User: The target is an MSP domain-containing protein from Chrysomelidae.

Target sequence: MSLSIKKIPVFVFPNSLKFYLASKTTHKQLLTLYNPYDFPVRFKVLCTAPNKYAVIDPEGSIGPRMLVDIVIRHTMPIPANCNVTDKFRISMQDHTTKQVIKNTSFYPCVTKIHS

Starting minibinder: MKTYTLNLRDKDGNPVTVIADEIEFPDGHKLFPLEINRPGEPPVYRVMRQRSIAAVERAVRRLLQQ

The two are predicted to dock like this:
């Protein structure tokens, strides 16, 4: 991450989600959203494959300079769902003005058999 | 950019290696993306907002005692 200090507020961690059938501990993952601003931010997290993944508390607010961890649970971990890339849509807005700060339509998520 | 390695143990004595990056913003606040590694397991990723790596280590030690 040698260039990250100068360029972009970092809003979303990690940059992708991986779930492993063989590792049940990976069937819950955290998606961390960071608000680098001095005003509150409203977020929404939507999944394009709601039959495979559940987003726990998919909407809310993040206070100034604060983080939230969003739990994502794999609800259909079967071999047929492996090696398919699904997407999440993540939006972040100024809580007061509703001005869009960040809108990611392609946050990738993949299920694999084993690590 | 600075990267740190913390060699810690959980409440059961199992080794836990944490690789932490330090992101400093122009106003001086810091984020620490963490990669938490346990033998034989996939990495776990977390992010902490802390003033220093020493504060990160204290927070991780508390986390590992739960």
């Amino acid at each position: 991450m040698s260039l990250s200090i100068k360029k972009i507020p970092v809003f979303v961690f990690p940059n992708s989600l991986k779930f492993y059938l063989a590792s049940k501990t990976t069937h819950k993952q955290l998606l961390t959203l960071y608000n680098p601003y001095d005003f509150p931010v409203r977020f929404k997290v939507l999944c394009t494959a709601p039959n495979k993944y559940a987003v726990i508390d998919p909407e809310g607010s993040i206070g100034p300079r604060m983080l939230v961890d969003i739990v994502i649970r794999h609800t259909m971990p079967i071999p047929a769902n492996c090696n398919v890339t699904d997407k999440f849509r993540i939006s972040m807005q100024d809580h007061t003005t509703k001005q869009v700060i960040k809108n990611t339509s392609f946050y990738p998520c993949v299920t694999k058999i084993h690590s | 950019m600075k990267t740190y390695t913390l060699n810690l143990r959980d409440k059961d004595g199992n080794p836990v290696t944490v690789i932490a990056d330090e992101i400093e913003f122009p106003d001086g606040h810091k984020l620490f993306p963490l990669e938490i590694n346990r033998p034989g397991e996939p990495p776990v990723y977390r992010v902490m907002r802390q003033r220093s790596i020493a504060a990160v280590e204290r927070a991780v030690r508390r986390l590992l005692q739960q």

All structures and binding effects here are computed predictions, not experimental findings.

What does Glu24→Tyr + Met48→Leu do to the binder's affinity for the target?

Advisor: It lowers predicted affinity. Neither binder position holds a steady contact with the target before or after, so the contacts don't explain the loss.

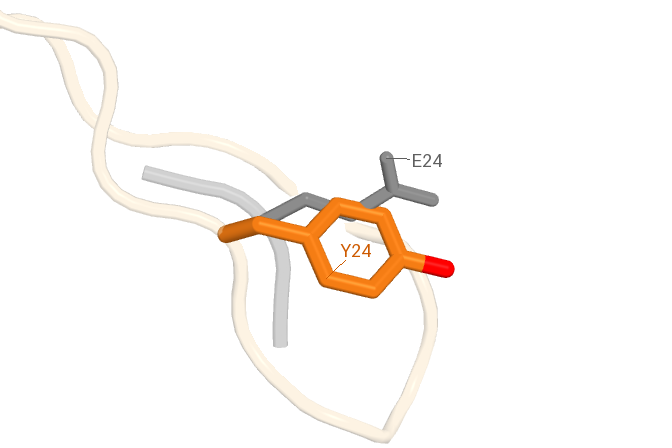
Glu24→Tyr, with the old side chain gray and the new one orange; target residues, blue in other close-ups, are too distant to appear. In every panel, a dashed line is a polar contact in that particular model; a bond that most other predictions lack is treated as absent in the text.

User: Predict the effect of Phe25→Asn + Pro42→Ser on complex formation.

Advisor: Complex formation is predicted to be strongly disfavoured. In the starting binder, Phe25 rests against target Tyr34, and loop residue Pro42 against target Tyr20, Thr26 and Ser115. The variant cannot be placed reliably. Small polar side chains may give up useful packing, but either mutation could be responsible.

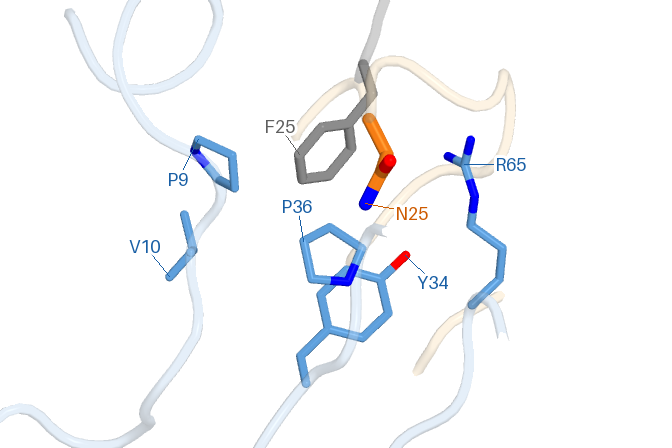
Phe25→Asn overlaid on the earlier pose, near target Pro9, Val10, Tyr34, Pro36 and Arg65.

User: Is Leu31→Trp an improvement over the current lead, still the starting design?

Advisor: No, it's a large predicted step backward. Leu31, on the binder's third strand, nestles against target Phe13 and Tyr34. With tryptophan, no dependable binding arrangement emerges, suggesting that its double ring is too bulky here.

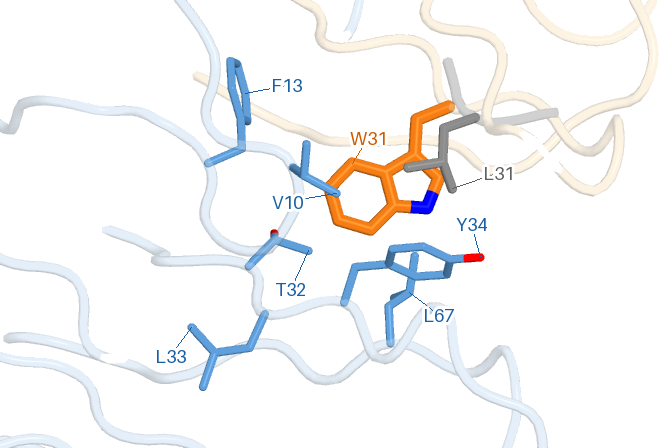
Leu31→Trp among target Val10, Phe13, Thr32, Leu33, Tyr34 and Leu67.

User: What does Asp27→Glu do to affinity?

Advisor: It sharply lowers predicted affinity. Asp27, in a binder loop, forms a salt bridge with target Arg65, while the variant's placement is uncertain. Glutamate keeps the charge but adds a carbon, so reach and geometry probably matter.

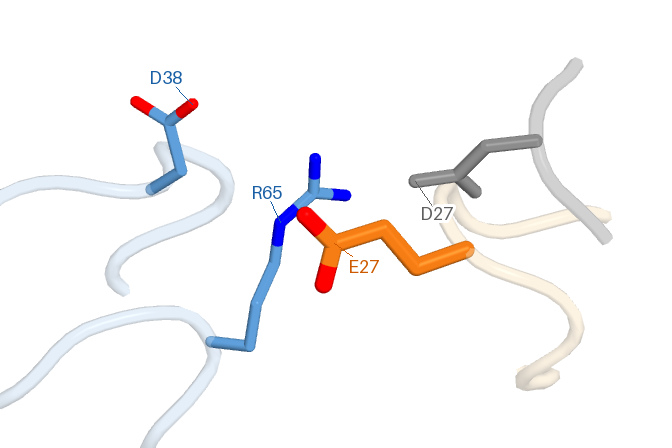
Asp27→Glu overlaid on the earlier pose, with target Asp38 and Arg65.

User: How should Phe25→Ile affect complex formation?

Advisor: It is predicted to leave it about the same, so Phe25 stays. Isoleucine still meets target Tyr34, though the binder shifts. Binder Pro26 gains contact with target Arg65, and binder Arg49 with target Leu67, while binder His29 loses its hydrogen bond to target Tyr34 and its packing against Arg65. These changes may cancel out.

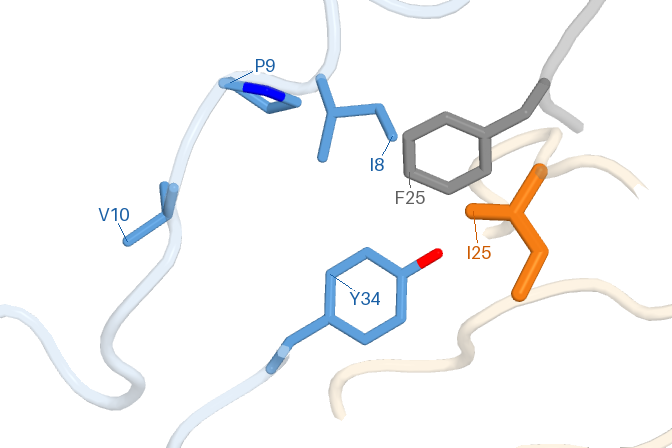
Phe25→Ile beside target Ile8, Pro9, Val10 and Tyr34.

User: Does Asp21→Thr + Val47→Met improve on the current lead?

Advisor: Yes, it's a predicted improvement, and both mutations carry forward. Val47, on the binder's fourth strand, touches target Phe13 and Thr32. The longer, flexible methionine keeps both and also reaches target Val10 and Leu67. Binder position 21 has no stable contact either way, so added hydrophobic packing is a plausible reason, though neither mutation is tested alone.

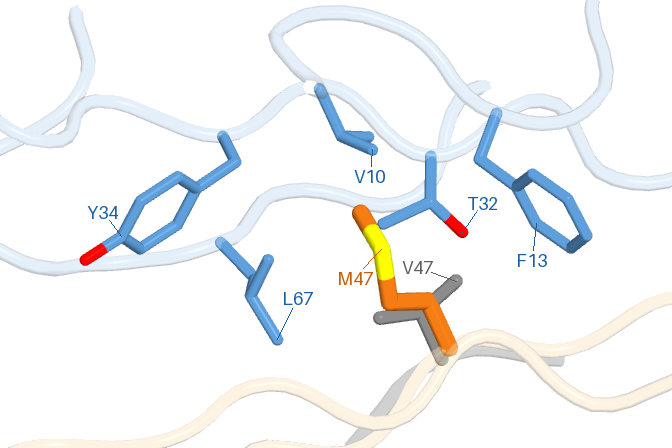
Val47→Met with target Val10, Phe13, Thr32, Tyr34 and Leu67.

User: What happens to affinity with His29→Phe + Leu34→Tyr?

Advisor: It is predicted to fall. Binder His29 hydrogen-bonds to target Tyr34 and leans on target Arg65, whereas phenylalanine finds no lasting contact. Binder position 34 only grazes target Phe13 with either side chain. Binder Phe25 also trades target Pro9 for Arg65. Disengaging position 29 may be the cost, but the two mutations cannot be separated.

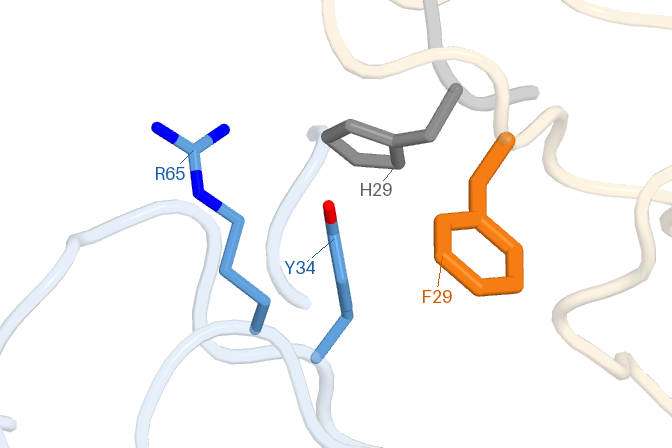
His29→Phe beside target Tyr34 and Arg65.

User: Predict how Leu31→Trp + Arg46→Leu affects complex formation.

Advisor: It is expected to be strongly disfavoured. In the current lead, Leu31 contacts target Tyr34 and Arg46 contacts target Leu30, but the variant has no convincing docked position. Leu31→Trp alone does similar harm to the starting binder, so it may suffice to explain this.

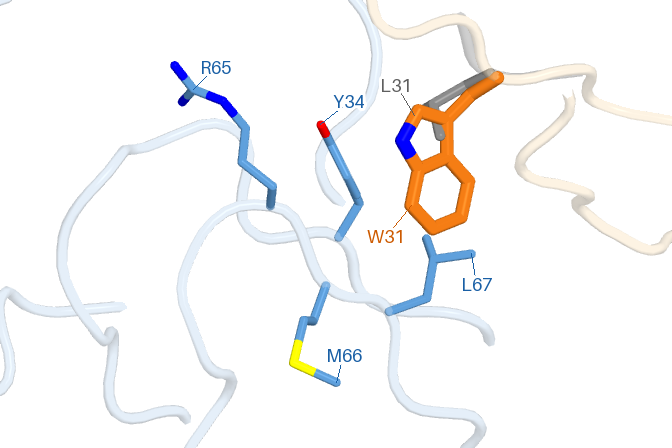
Leu31→Trp overlaid on the earlier pose, with target Tyr34, Arg65, Met66 and Leu67.

User: Is Pro33→Ile + Tyr45→Phe an improvement?

Advisor: No, predicted binding is far worse. Binder Pro33 and Tyr45 both lie against target Phe13, and Tyr45 also meets target Pro14. The variant's modelled complex is too uncertain to read. Losing proline's compact ring, tyrosine's hydroxyl or both could be the cause.

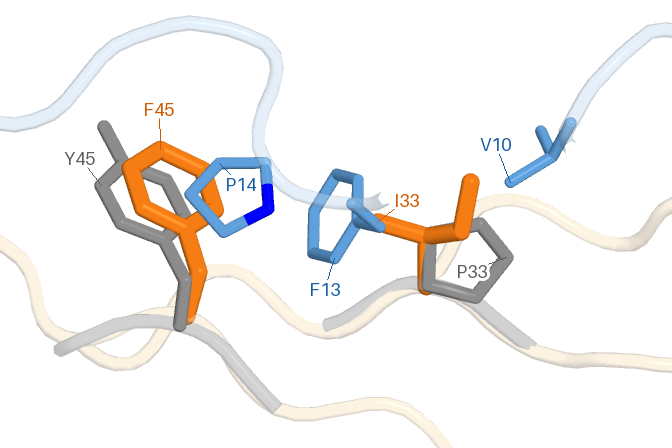
Pro33→Ile + Tyr45→Phe overlaid on the earlier pose, with target Val10, Phe13 and Pro14.

User: What does Ile23→Tyr + Pro33→Val do to affinity?

Advisor: It greatly reduces computed affinity. Binder position 23 goes from brushing target Val10 to brushing target Ile8, and valine keeps position 33's contact with target Phe13. These small differences don't account for the drop. Both variants replacing Pro33 fare badly, hinting that its ring matters, but each carries another mutation.

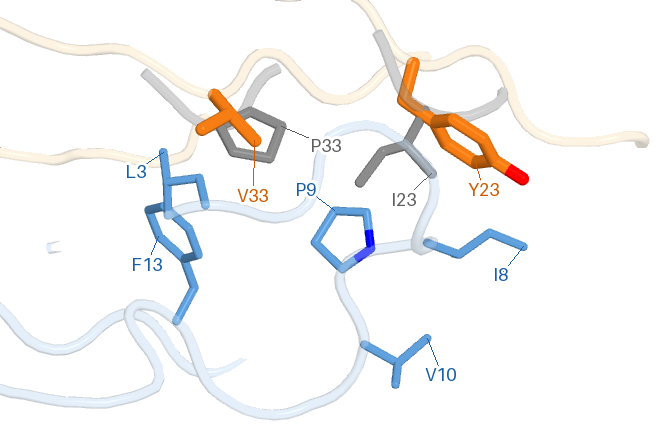
Ile23→Tyr + Pro33→Val with target Leu3, Ile8, Pro9, Val10 and Phe13.

User: What is the prediction for complex formation with Arg46→Ile?

Advisor: It is predicted to be disfavoured. Binder Arg46 lies against target Leu30, while isoleucine loses that contact and merely skims target Phe13. Binder Phe25 also loses target Pro9. Arginine's long chain probably offers reach that a short, branched one lacks.

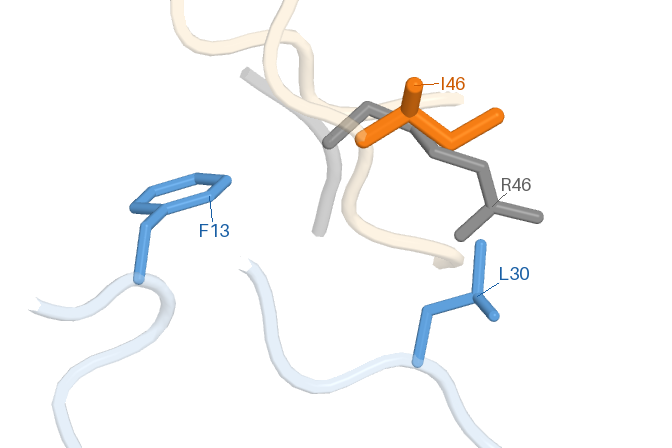
Arg46→Ile near target Phe13 and Leu30.

User: Is Arg49→Trp better than the current lead?

Advisor: No, it's a major predicted setback. Binder Arg49 hydrogen-bonds to the backbone of target Arg65, and with tryptophan the binder has no reliable placement. A rigid, bulky ring may be unable to reproduce that bond or fit the space.

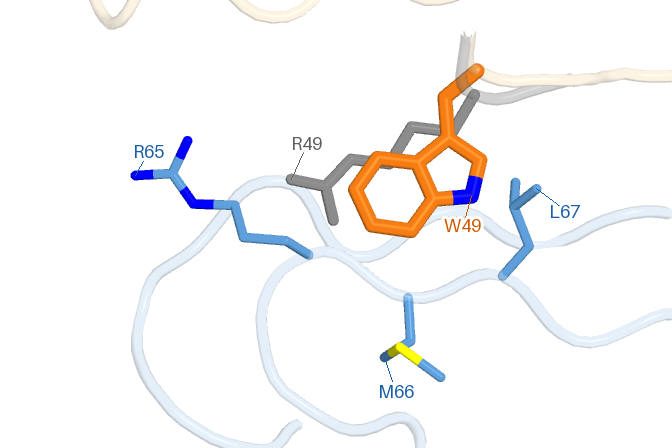
Arg49→Trp beside target Arg65, Met66 and Leu67.

User: What does His29→Ile do to affinity?

Advisor: It raises predicted affinity greatly, and this variant becomes the current lead. Isoleucine gives up the hydrogen bond to target Tyr34 but stays against target Arg65, which phenylalanine at this position does not. Its branched shape may suit both the binder's strand and the hydrocarbon part of that arginine, though the contacts alone don't explain so large a gain. Binder Phe25 again loses target Pro9, so that contact appears dispensable.

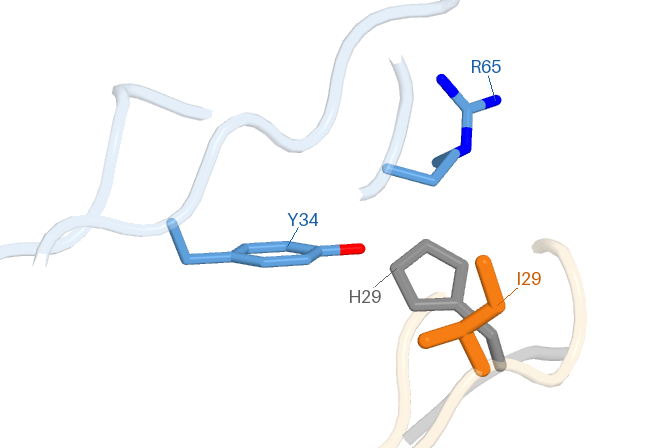
His29→Ile beside target Tyr34 and Arg65.

User: Predict the effect of Met48→Leu on complex formation.

Advisor: It is predicted to be essentially unaffected, and Met48 stays. Either side chain makes only glancing contact with target Leu67, which probably explains the tolerance.

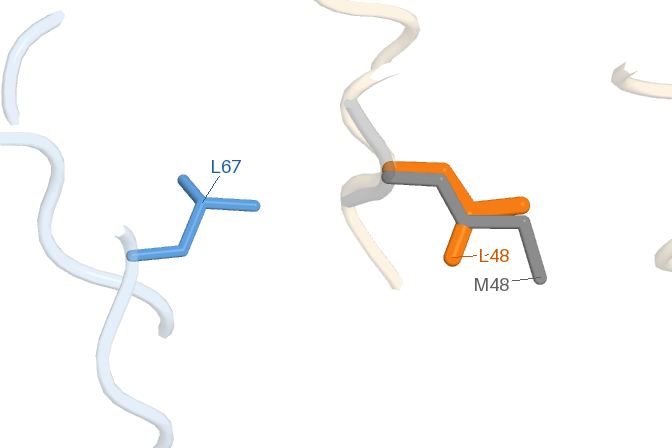
Met48→Leu near target Leu67.

User: Does Pro26→Val + Met47→Trp improve on the current lead?

Advisor: No, it's predicted to be much worse. In the current lead, Met47 sits against target Phe13 and Thr32, while Pro26 has no persistent target contact. The variant yields no trustworthy complex. Tryptophan may crowd the interface, or removing proline may alter the binder loop carrying Asp27.

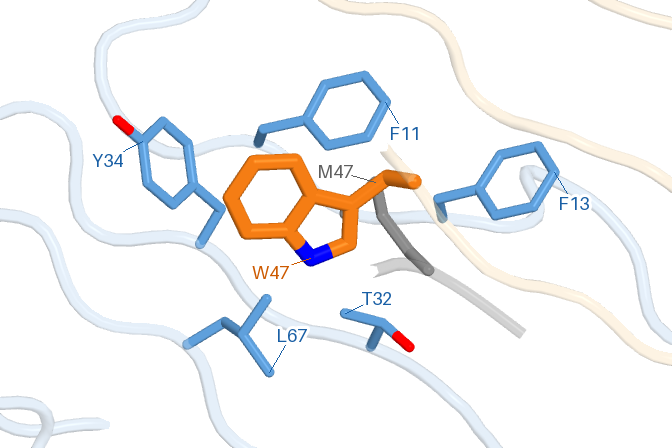
Met47→Trp among target Phe11, Phe13, Thr32, Tyr34 and Leu67.

User: How does Arg46→Ala + Arg49→Ala change affinity?

Advisor: Predicted affinity drops steeply, and the binder sits differently. Its position 46 loses target Leu30, and its position 49 exchanges the hydrogen bond to target Arg65's backbone for contact with target Phe13. The two long side chains may help set the binder's orientation, consistent with the losses when each is replaced separately.

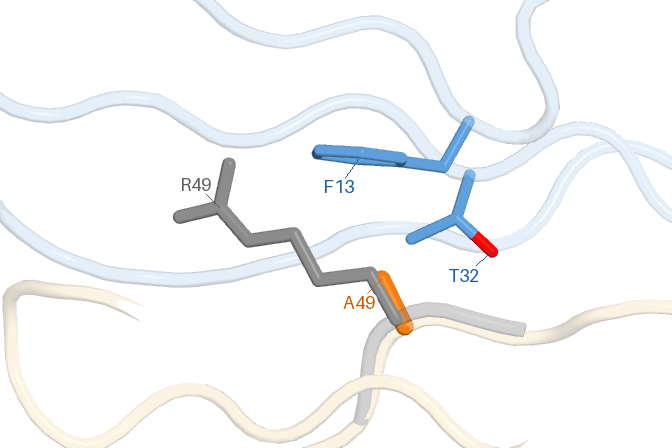
Arg49→Ala with target Phe13 and Thr32, the old binder overlaid on the new pose.

User: Which design comes out best, and what does this target want from a binder?

Advisor: The best carries Asp21→Thr + His29→Ile + Val47→Met. It has a confidently modelled interface and is predicted to bind far better than the start.

Final sequence: MKTYTLNLRDKDGNPVTVIATEIEFPDGIKLFPLEINRPGEPPVYRMMRQRSIAAVERAVRRLLQQ

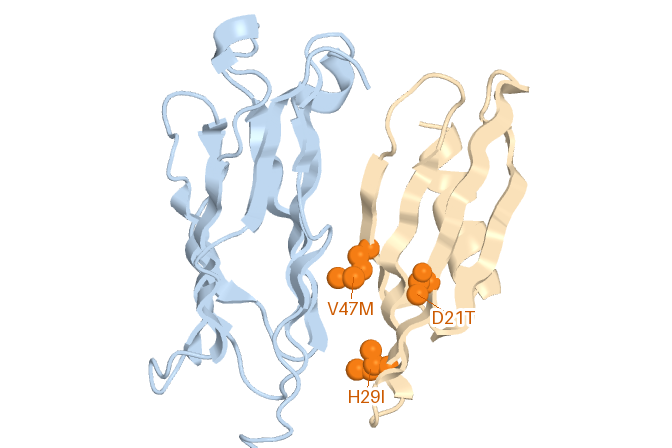
The final complex, with the target pale blue, the binder pale orange and side chains differing from the start as orange spheres.

The predictions favour moderately sized hydrophobic side chains against the target's strands: binder Ile29 on target Arg65, Leu31 on target Tyr34, and Met47 on target Phe13 and Thr32. Ile29 is the clearest gain, since Met47 arrives together with Thr21. Binder position 25 can meet target Tyr34 with either phenylalanine or isoleucine.

They also favour keeping the binder's short Asp27 for its salt bridge to target Arg65, Arg49 for its hydrogen bond to that residue's backbone, and Arg46 for its reach to target Leu30. Binder Pro33 and Tyr45 at target Phe13, and binder Pro42 around target Tyr20, look worth preserving, although that evidence comes from paired mutations.

The predictions argue against lengthening the binder's Asp27, shortening its Arg46, or placing tryptophan at its positions 31, 49 and possibly 47. On this surface, side-chain shape and reach appear to count for more than bulk.